# Fitting an antibody to the helices of a DUF5960 protein

How does a binder cover an oily patch that has charges all around it? This site, on a DUF5960 family protein from Jeotgalibaca porci, mixes aromatic and aliphatic helical residues with acidic neighbours and a loop of exposed backbone. An antibody Fv has to bury the nonpolar surface without stranding polar groups. Every structure and outcome here is a computed prediction, and nothing has been measured.

Target: MQINHYSADYKRFEQDFTSVYAGIEPLFSIADDLERAMTKDKPYFILPAQQAVDGERRVFYFDVAGDEYIYSHYERV

Starting Fv: VH: EVQLVESGGGLVQPGGSLRLSCAASGFTSRKYLDHWVRQAPGKGLEWVASIFSFFGFIYYADSVKGRFTISADTSKNTAYLQMNSLRAEDTAVYYCARITYEDGQLSTYWGQGTLVTVSS VL: DIQMTQSPSSLSASVGDRVTITCRASQSISNYVAWYQQKPGKAPKLLIYSASKLASGVPSRFSGSRSGTDFTLTISSLQPEDFATYYCQQQYISTRTFGQGTKVEIK

Modelled complex:
Amino acid sequence: MQINHYSADYKRFEQDFTSVYAGIEPLFSIADDLERAMTKDKPYFILPAQQAVDGERRVFYFDVAGDEYIYSHYERV
Amino acid sequence: EVQLVESGGGLVQPGGSLRLSCAASGFTSRKYLDHWVRQAPGKGLEWVASIFSFFGFIYYADSVKGRFTISADTSKNTAYLQMNSLRAEDTAVYYCARITYEDGQLSTYWGQGTLVTVSS
Amino acid sequence: DIQMTQSPSSLSASVGDRVTITCRASQSISNYVAWYQQKPGKAPKLLIYSASKLASGVPSRFSGSRSGTDFTLTISSLQPEDFATYYCQQQYISTRTFGQGTKVEIK
Repeated sequence: MQINHYSADYKRFEQDFTSVYAGIEPLFSIADDLERAMTKDKPYFILPAQQAVDGERRVFYFDVAGDEYIYSHYERV
Repeated sequence: EVQLVESGGGLVQPGGSLRLSCAASGFTSRKYLDHWVRQAPGKGLEWVASIFSFFGFIYYADSVKGRFTISADTSKNTAYLQMNSLRAEDTAVYYCARITYEDGQLSTYWGQGTLVTVSS
Repeated sequence: DIQMTQSPSSLSASVGDRVTITCRASQSISNYVAWYQQKPGKAPKLLIYSASKLASGVPSRFSGSRSGTDFTLTISSLQPEDFATYYCQQQYISTRTFGQGTKVEIK
């Protein structure tokens, strides 16, 4: 499974994620989640509250298209 | 045995272009944050641009937005800084630096720098 | 962007002195500050990350602390090899700005 880095949906993911994460660790943690934890049945990852600039947890949802993840949106949970 | 080597610096006229390269070797992680950091003669460090390899997320300092482009070729373990519309104030030693984060430990590796001189 | 205001710009001290260097962030940045040492003609070297965590191989005489938006690098007993310029850097948001530096001279 992979993410198309050149799509408009990916650009929107970059903007949404960049607007909320704090510090360096979230870049590495979320890369691990996308590589290992995300599956076709659970196409999302969690930004924990302590890694967000406003202290509020986010869940980033993806759609599955073939062997690609396509960013959808995030929610506060 | 990890190493970062910058290249592509030199003398260029104002308005000109240069492309810097940062060749990495000995690194095993696919997840790293590459930076370009510059230092004008006798001055402090200035962050220029970053790219996070896994996502391709790119960030620029305001002073270079629209003129510089950071990129990476992960198959060659090389990051690039394309510098266009160069100005005298861009004269500096340009360092590449790589941040890795393994087992809760942050490490930062630096190259030795490449000199860019922008002068008539 | 987040500005990092570093003080002093330079200082002179004797071997064995306790040296403190301060950075103030223009906004709250939690503990996301790194400190670097740069010797003349050399690339910078990471000393401290996350405000207070010592980087691998760095002598224990170096320490870092935070009080609100003020961050301090301390050298508990200055050694001759500590002659260098020191920089703080915020790592809270994507535009990872540096302080202007502090030059430490050994008397």

Residues are numbered sequentially along each chain. Each round mutates the reference, meaning the best design so far, and is compared with it.

## The heavy chain against the helices

Round 1 makes heavy-chain Phe55Trp/Phe57Gln/Tyr101Glu and ranks far lower. In the reference, the two CDR-H2 phenylalanines share a hydrophobic patch around the target's Tyr10 and Phe13, while Tyr101 in CDR-H3 lies against target Glu25 and Phe28. The variant has no reliable pose. Extra bulk, a polar amide in the patch and an acid beside Glu25 are all plausible causes.

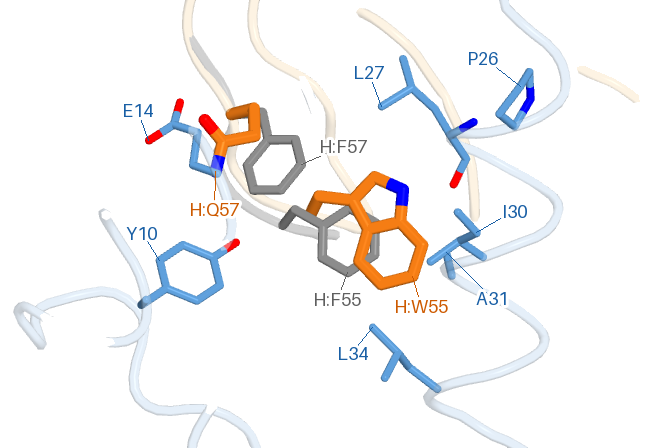
Heavy-chain Phe55Trp/Phe57Gln overlaid on the reference pose near target Tyr10, Glu14 and Leu27, with old side chains gray, new ones orange and target residues blue. The close-ups each come from a single predicted structure, whose polar contacts are dashed; only those that persist from model to model count as bonds in the text.

With heavy-chain Arg30Asn/Phe52Tyr/Phe57Tyr, round 2 ranks far lower. Arg30 forms a salt bridge with target Glu35, and Phe52 rests against target Leu27, Phe28 and Ala31. No convincing complex emerges after the change, perhaps because the added hydroxyls are costly to bury.

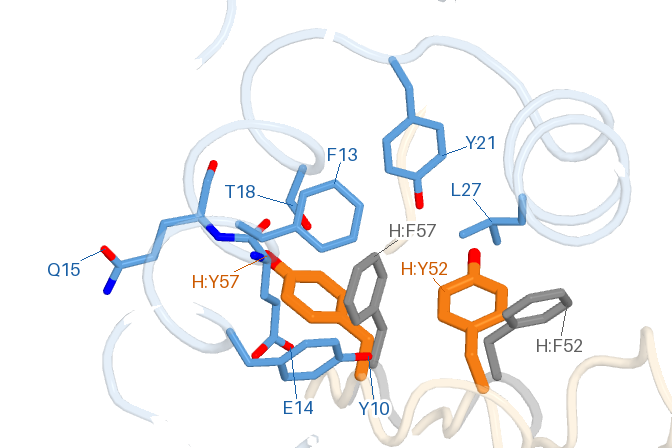
Heavy-chain Phe52Tyr/Phe57Tyr overlaid on the reference pose near target Phe13, Glu14, Tyr21 and Leu27.

Round 3 tests heavy-chain Tyr32Asn alone, and the design ranks far lower. This CDR-H1 tyrosine only grazes target Phe28, so its contacts do not explain why the pose becomes uncertain. The ring may support the antibody's own loops.

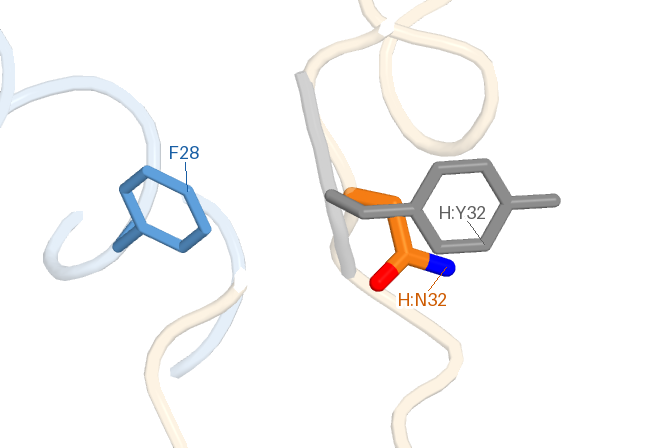
Heavy-chain Tyr32Asn overlaid on the reference pose beside target Phe28.

Heavy-chain Arg30Gly/Phe52Tyr and light-chain Ser50His come together in round 4, which ranks far lower. Glycine cannot make the salt bridge, and histidine adds bulk where serine brushes target Glu25. The model cannot place this variant confidently. Phe52Tyr is shared with round 2, making it a suspect, though position 30 changes both times too.

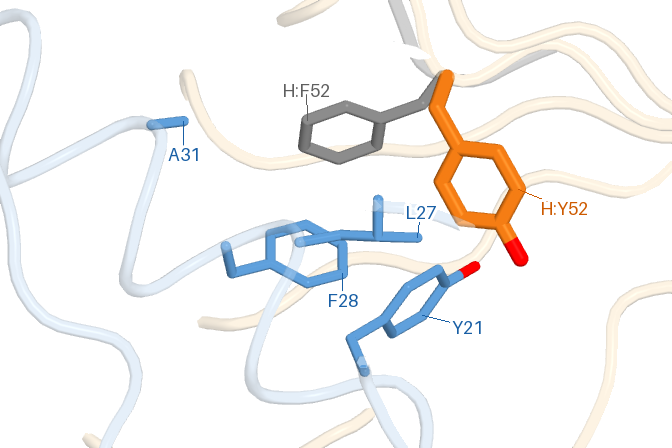
Heavy-chain Phe52Tyr overlaid on the reference pose among target Tyr21, Leu27, Phe28 and Ala31.

In round 5, heavy-chain Leu33Ala/Phe52Met/Phe57Gly ranks far lower. All three original side chains converge on target Leu27. Trimming them probably hollows out the interface, and no dependable pose remains.

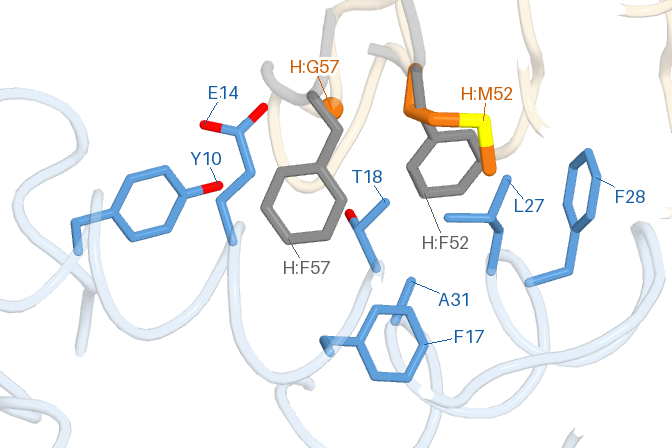
Heavy-chain Phe52Met/Phe57Gly overlaid on the reference pose near target Phe17, Leu27 and Phe28.

Round 6, heavy-chain Phe55Pro, also ranks far lower. Phe55 hydrogen-bonds through its backbone to target Tyr10 and sets its ring against that residue and Phe13, Ile30, Ala31 and Leu34. Proline lacks a backbone NH and restricts the loop's shape, either of which could explain the unresolved pose.

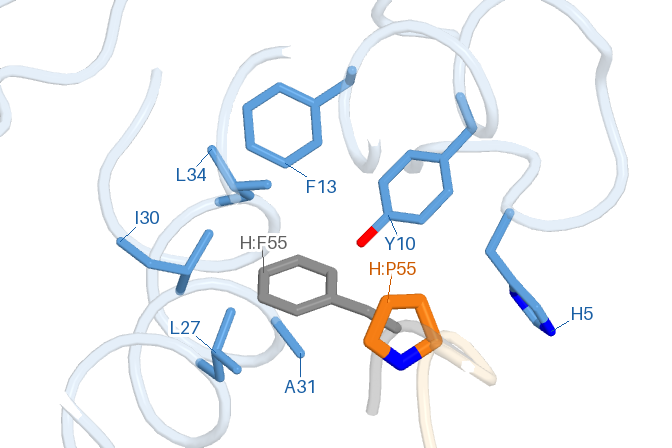
Heavy-chain Phe55Pro near target Tyr10, Phe13, Ile30 and Leu34.

Heavy-chain Phe55Tyr, in round 7, ranks about level with the reference. Tyrosine keeps the bond to target Tyr10 and most of the packing, gives up Phe13, and hydrogen-bonds to the backbone of Ile30 and Ala31. Heavy-chain Ile99 also reaches target Phe28. The gains may simply offset the cost of burying a hydroxyl, and the starting design remains the reference.

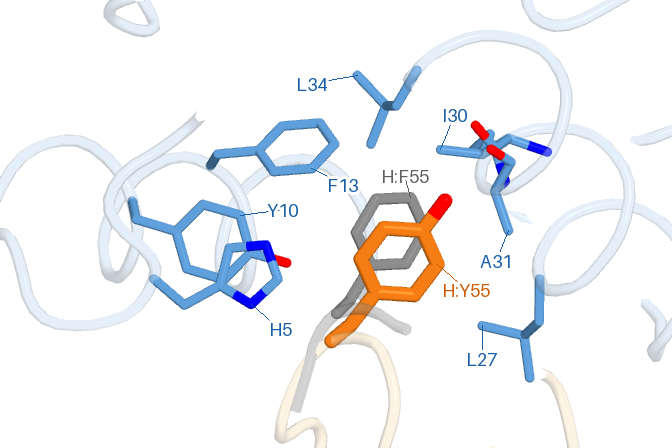
Heavy-chain Phe55Tyr near target Tyr10, Ile30 and Ala31.

## CDR-L3 and the loop between the helices

Round 8 introduces light-chain Tyr92Phe, which ranks higher and becomes the reference. The ring still sits against target Ala22 and Val53, and the backbone still pairs with Gly23. The hydrogen bond to Val53's backbone disappears, while heavy-chain Tyr101 gains one to target Glu25. These contacts do not fully explain the rise, but they suggest that the ring matters more here than its hydroxyl.

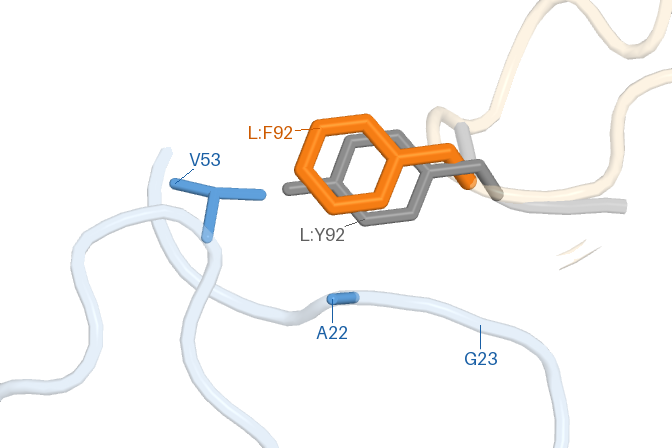
Light-chain Tyr92Phe beside target Ala22, Gly23 and Val53.

## CDR-H2 and its neighbours

Round 9 combines heavy-chain Phe57Leu/Tyr101Phe with light-chain Phe92Trp and ranks far lower. Leu57 keeps target Glu14 and Phe17 and picks up Thr18, but no longer reaches Tyr10, Phe13 or Leu27. Nearby, heavy-chain Ile58 and Tyr59 lose their hydrogen bonds to target Glu14 and Thr18. Phe101 cannot hydrogen-bond to target Glu25, and Trp92 loses the backbone pairing with Gly23. New contacts elsewhere do not compensate, and a loosened CDR-H2 is a likely contributor.

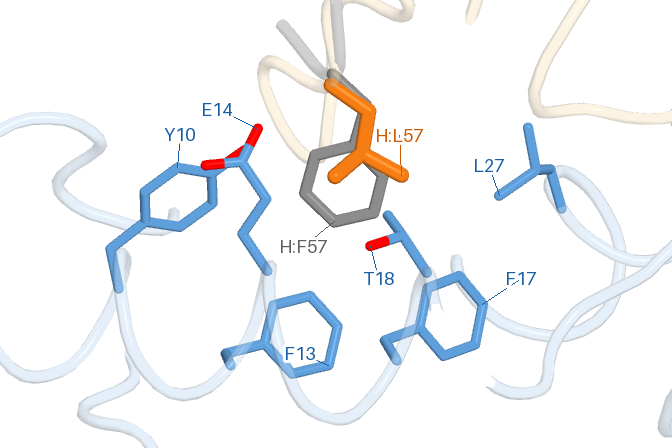
Heavy-chain Phe57Leu among target Tyr10, Phe13, Glu14, Phe17 and Thr18.

For heavy-chain Phe57Val/Tyr59Phe/Thr100Ser, round 10, the ranking is far lower. Valine is probably too short to span the patch, and Phe59 lacks the hydroxyl for hydrogen bonds to target Thr18 and Tyr21. Thr100 has only a glancing contact with target Phe28 to lose. The resulting pose is too uncertain to read.

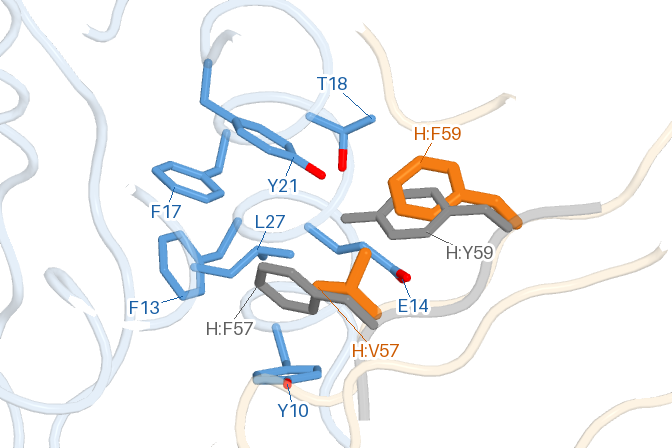
Heavy-chain Phe57Val/Tyr59Phe overlaid on the reference pose near target Phe17, Thr18 and Tyr21.

Round 11 brings heavy-chain Arg30Ser/Phe55Leu/Tyr101Phe, and the design ranks higher. Leu55 preserves the backbone bond to target Tyr10 and nestles against Leu27, Ile30 and Ala31, a more compact footprint than the ring's. Ser30 gives up the Glu35 salt bridge, and Phe101 stays against target Glu25 and Phe28 without its hydrogen bond. Heavy-chain Tyr59 also loses its bond to target Tyr21. No single mutation can take the credit, but those polar links appear dispensable here. All three mutations carry forward.

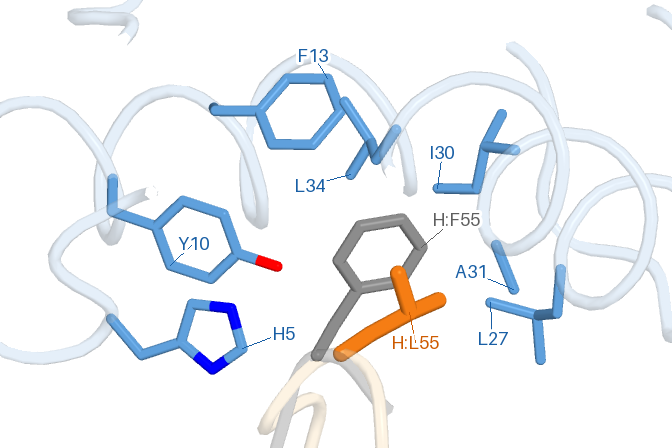
Heavy-chain Phe55Leu near target Tyr10, Leu27, Ile30 and Ala31.

## Where the two chains meet the target

Heavy-chain Ile58Gln/Phe101Tyr with light-chain Gln91Asn ranks higher in round 12 and takes over as the reference. Gln58 keeps the backbone bond to target Glu14, and the restored Tyr101 touches the same residues as phenylalanine. The shorter Asn91 stays against target Ile24 and adds a backbone-to-backbone bond with Gly23. Light-chain Tyr32 shifts from target Glu25 to Ala22 and Gly23 and bonds to the backbone of Gln50. A closer fit around the target's loop may underlie the gain.

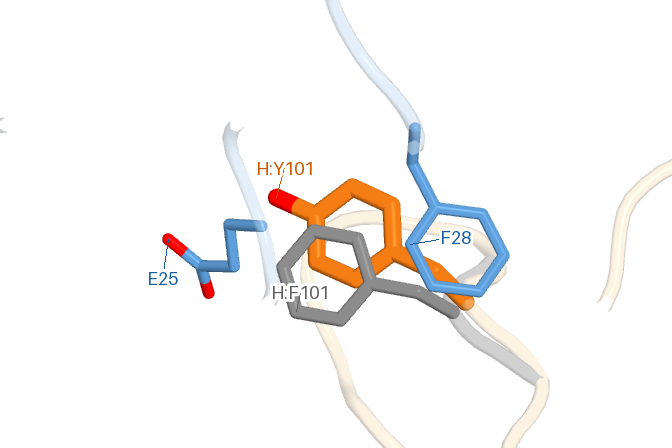
Heavy-chain Phe101Tyr beside target Glu25 and Phe28.

Round 13 pairs heavy-chain Tyr101His with light-chain Asn91Lys/Phe92Tyr and ranks far lower. Histidine offers target Phe28 a smaller, more polar ring, lysine puts a long charged chain by target Ile24, and Tyr92 reverses round 8. With no trustworthy pose, their effects cannot be separated.

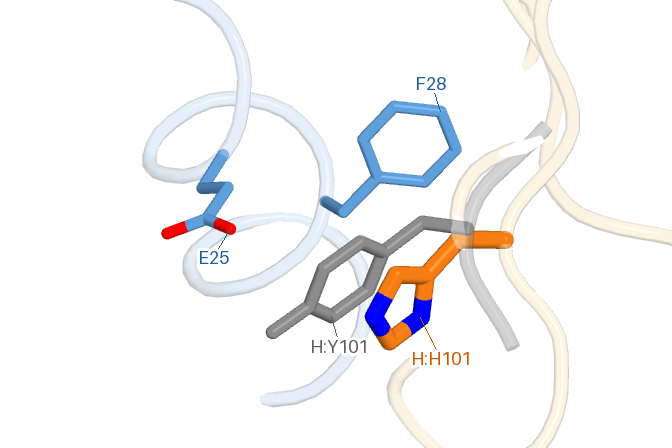
Heavy-chain Tyr101His overlaid on the reference pose beside target Glu25 and Phe28.

Heavy-chain Thr100Ile leaves the ranking essentially unchanged in round 14. Both side chains merely skim target Phe28, so the added hydrophobicity seems to find little to bury. The reference keeps threonine.

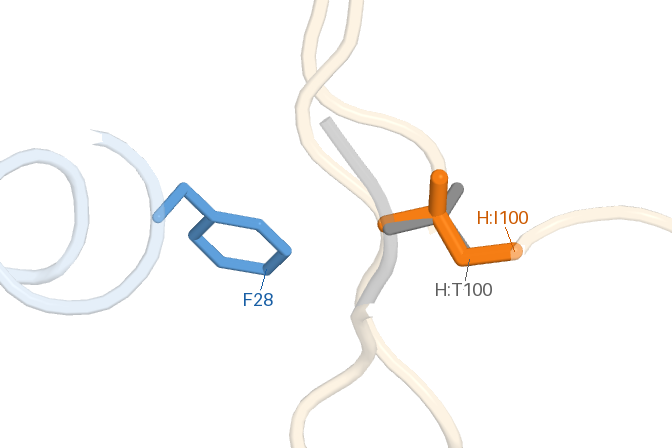
Heavy-chain Thr100Ile beside target Phe28.

In round 15, heavy-chain Tyr32Gly/Leu55Thr/Tyr101Asp ranks far lower. It removes the ring that mattered in round 3, puts a small polar residue where leucine meets target Leu27 and Ile30, and brings an acid near target Glu25. Any of these could be why the model finds no clear pose.

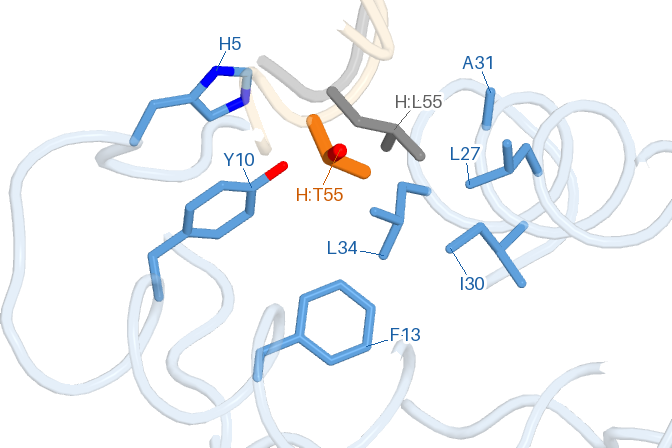
Heavy-chain Leu55Thr overlaid on the reference pose near target Leu27, Ile30 and Ala31.

Round 16 joins heavy-chain Ile99Thr to light-chain Phe92Arg/Arg96Leu, and the result ranks far lower. Thr99 loses isoleucine's packing against target Ile24, and Leu96 cannot make arginine's hydrogen bonds to target Tyr21 and the Gly23 backbone. Arg92 keeps the old contacts and even bonds to target Val53's backbone. That points toward positions 99 and 96, without isolating either.

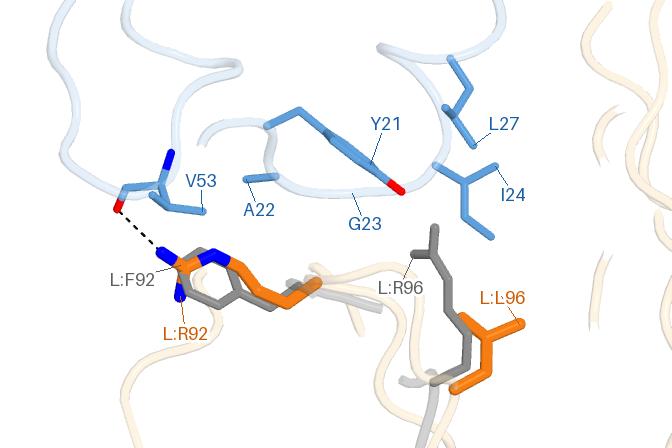
Light-chain Phe92Arg/Arg96Leu near target Tyr21, Gly23, Ile24 and Val53.

Heavy-chain Phe57Gly with light-chain Phe92Trp/Ile93Tyr ranks far lower in round 17. Glycine removes a ring that touches both target helices, while CDR-L3 gains bulk near target Ala22 and Val53. A cavity on one side and crowding on the other could each explain why the pose is unreliable.

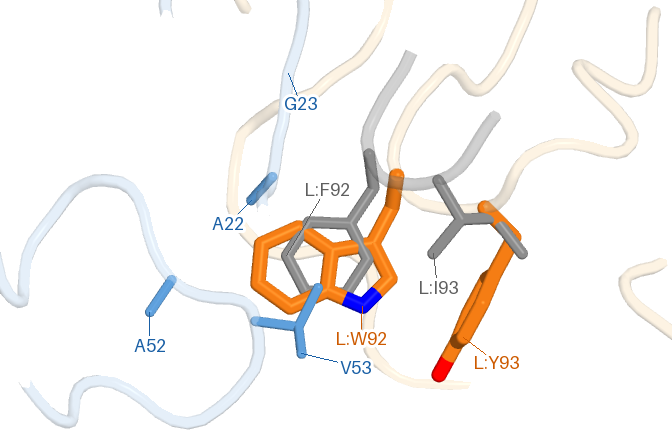
Light-chain Phe92Trp/Ile93Tyr overlaid on the reference pose near target Ala22, Gly23 and Val53.

## What this target wants

The best design is the one from round 12, which ranks far higher than the start and has a confidently predicted interface. It carries heavy-chain Arg30Ser/Phe55Leu/Ile58Gln and light-chain Gln91Asn/Tyr92Phe.

Final Fv: VH: EVQLVESGGGLVQPGGSLRLSCAASGFTSSKYLDHWVRQAPGKGLEWVASIFSFLGFQYYADSVKGRFTISADTSKNTAYLQMNSLRAEDTAVYYCARITYEDGQLSTYWGQGTLVTVSS VL: DIQMTQSPSSLSASVGDRVTITCRASQSISNYVAWYQQKPGKAPKLLIYSASKLASGVPSRFSGSRSGTDFTLTISSLQPEDFATYYCQQNFISTRTFGQGTKVEIK

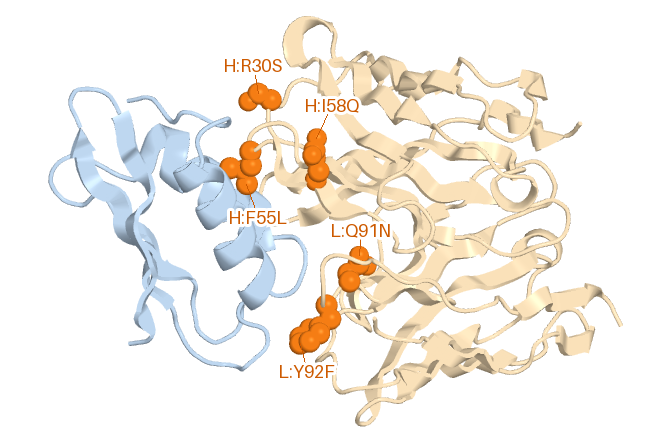
The final complex, with the target pale blue, the binder pale orange and side chains that differ from the start as orange spheres.

The predictions favor a hydrophobic heavy-chain core around target Leu27: Leu33, Phe52 and Phe57. Every variant replacing either phenylalanine ranks far lower, though always alongside other mutations. Heavy-chain position 55 accepts leucine, phenylalanine or tyrosine, each with its backbone bonded to target Tyr10. Position 101 suits phenylalanine or tyrosine against target Phe28.

At the target's loop, the predictions favor heavy-chain Ile99 against Ile24, light-chain Asn91 and Phe92 pairing with the Gly23 backbone, and light-chain Arg96 bonded to Tyr21. On the rim, heavy-chain Lys31 keeps salt bridges to target Asp32 and Glu35, and heavy-chain Tyr59 bonds to Thr18, while Arg30 can be spared.

The clearest things to avoid are proline at heavy-chain 55 and swapping heavy-chain Tyr32 for a small residue, despite its slight contact. The combined mutations also caution against small or polar residues in the core, acids facing target Glu25, and tryptophan at light-chain 92.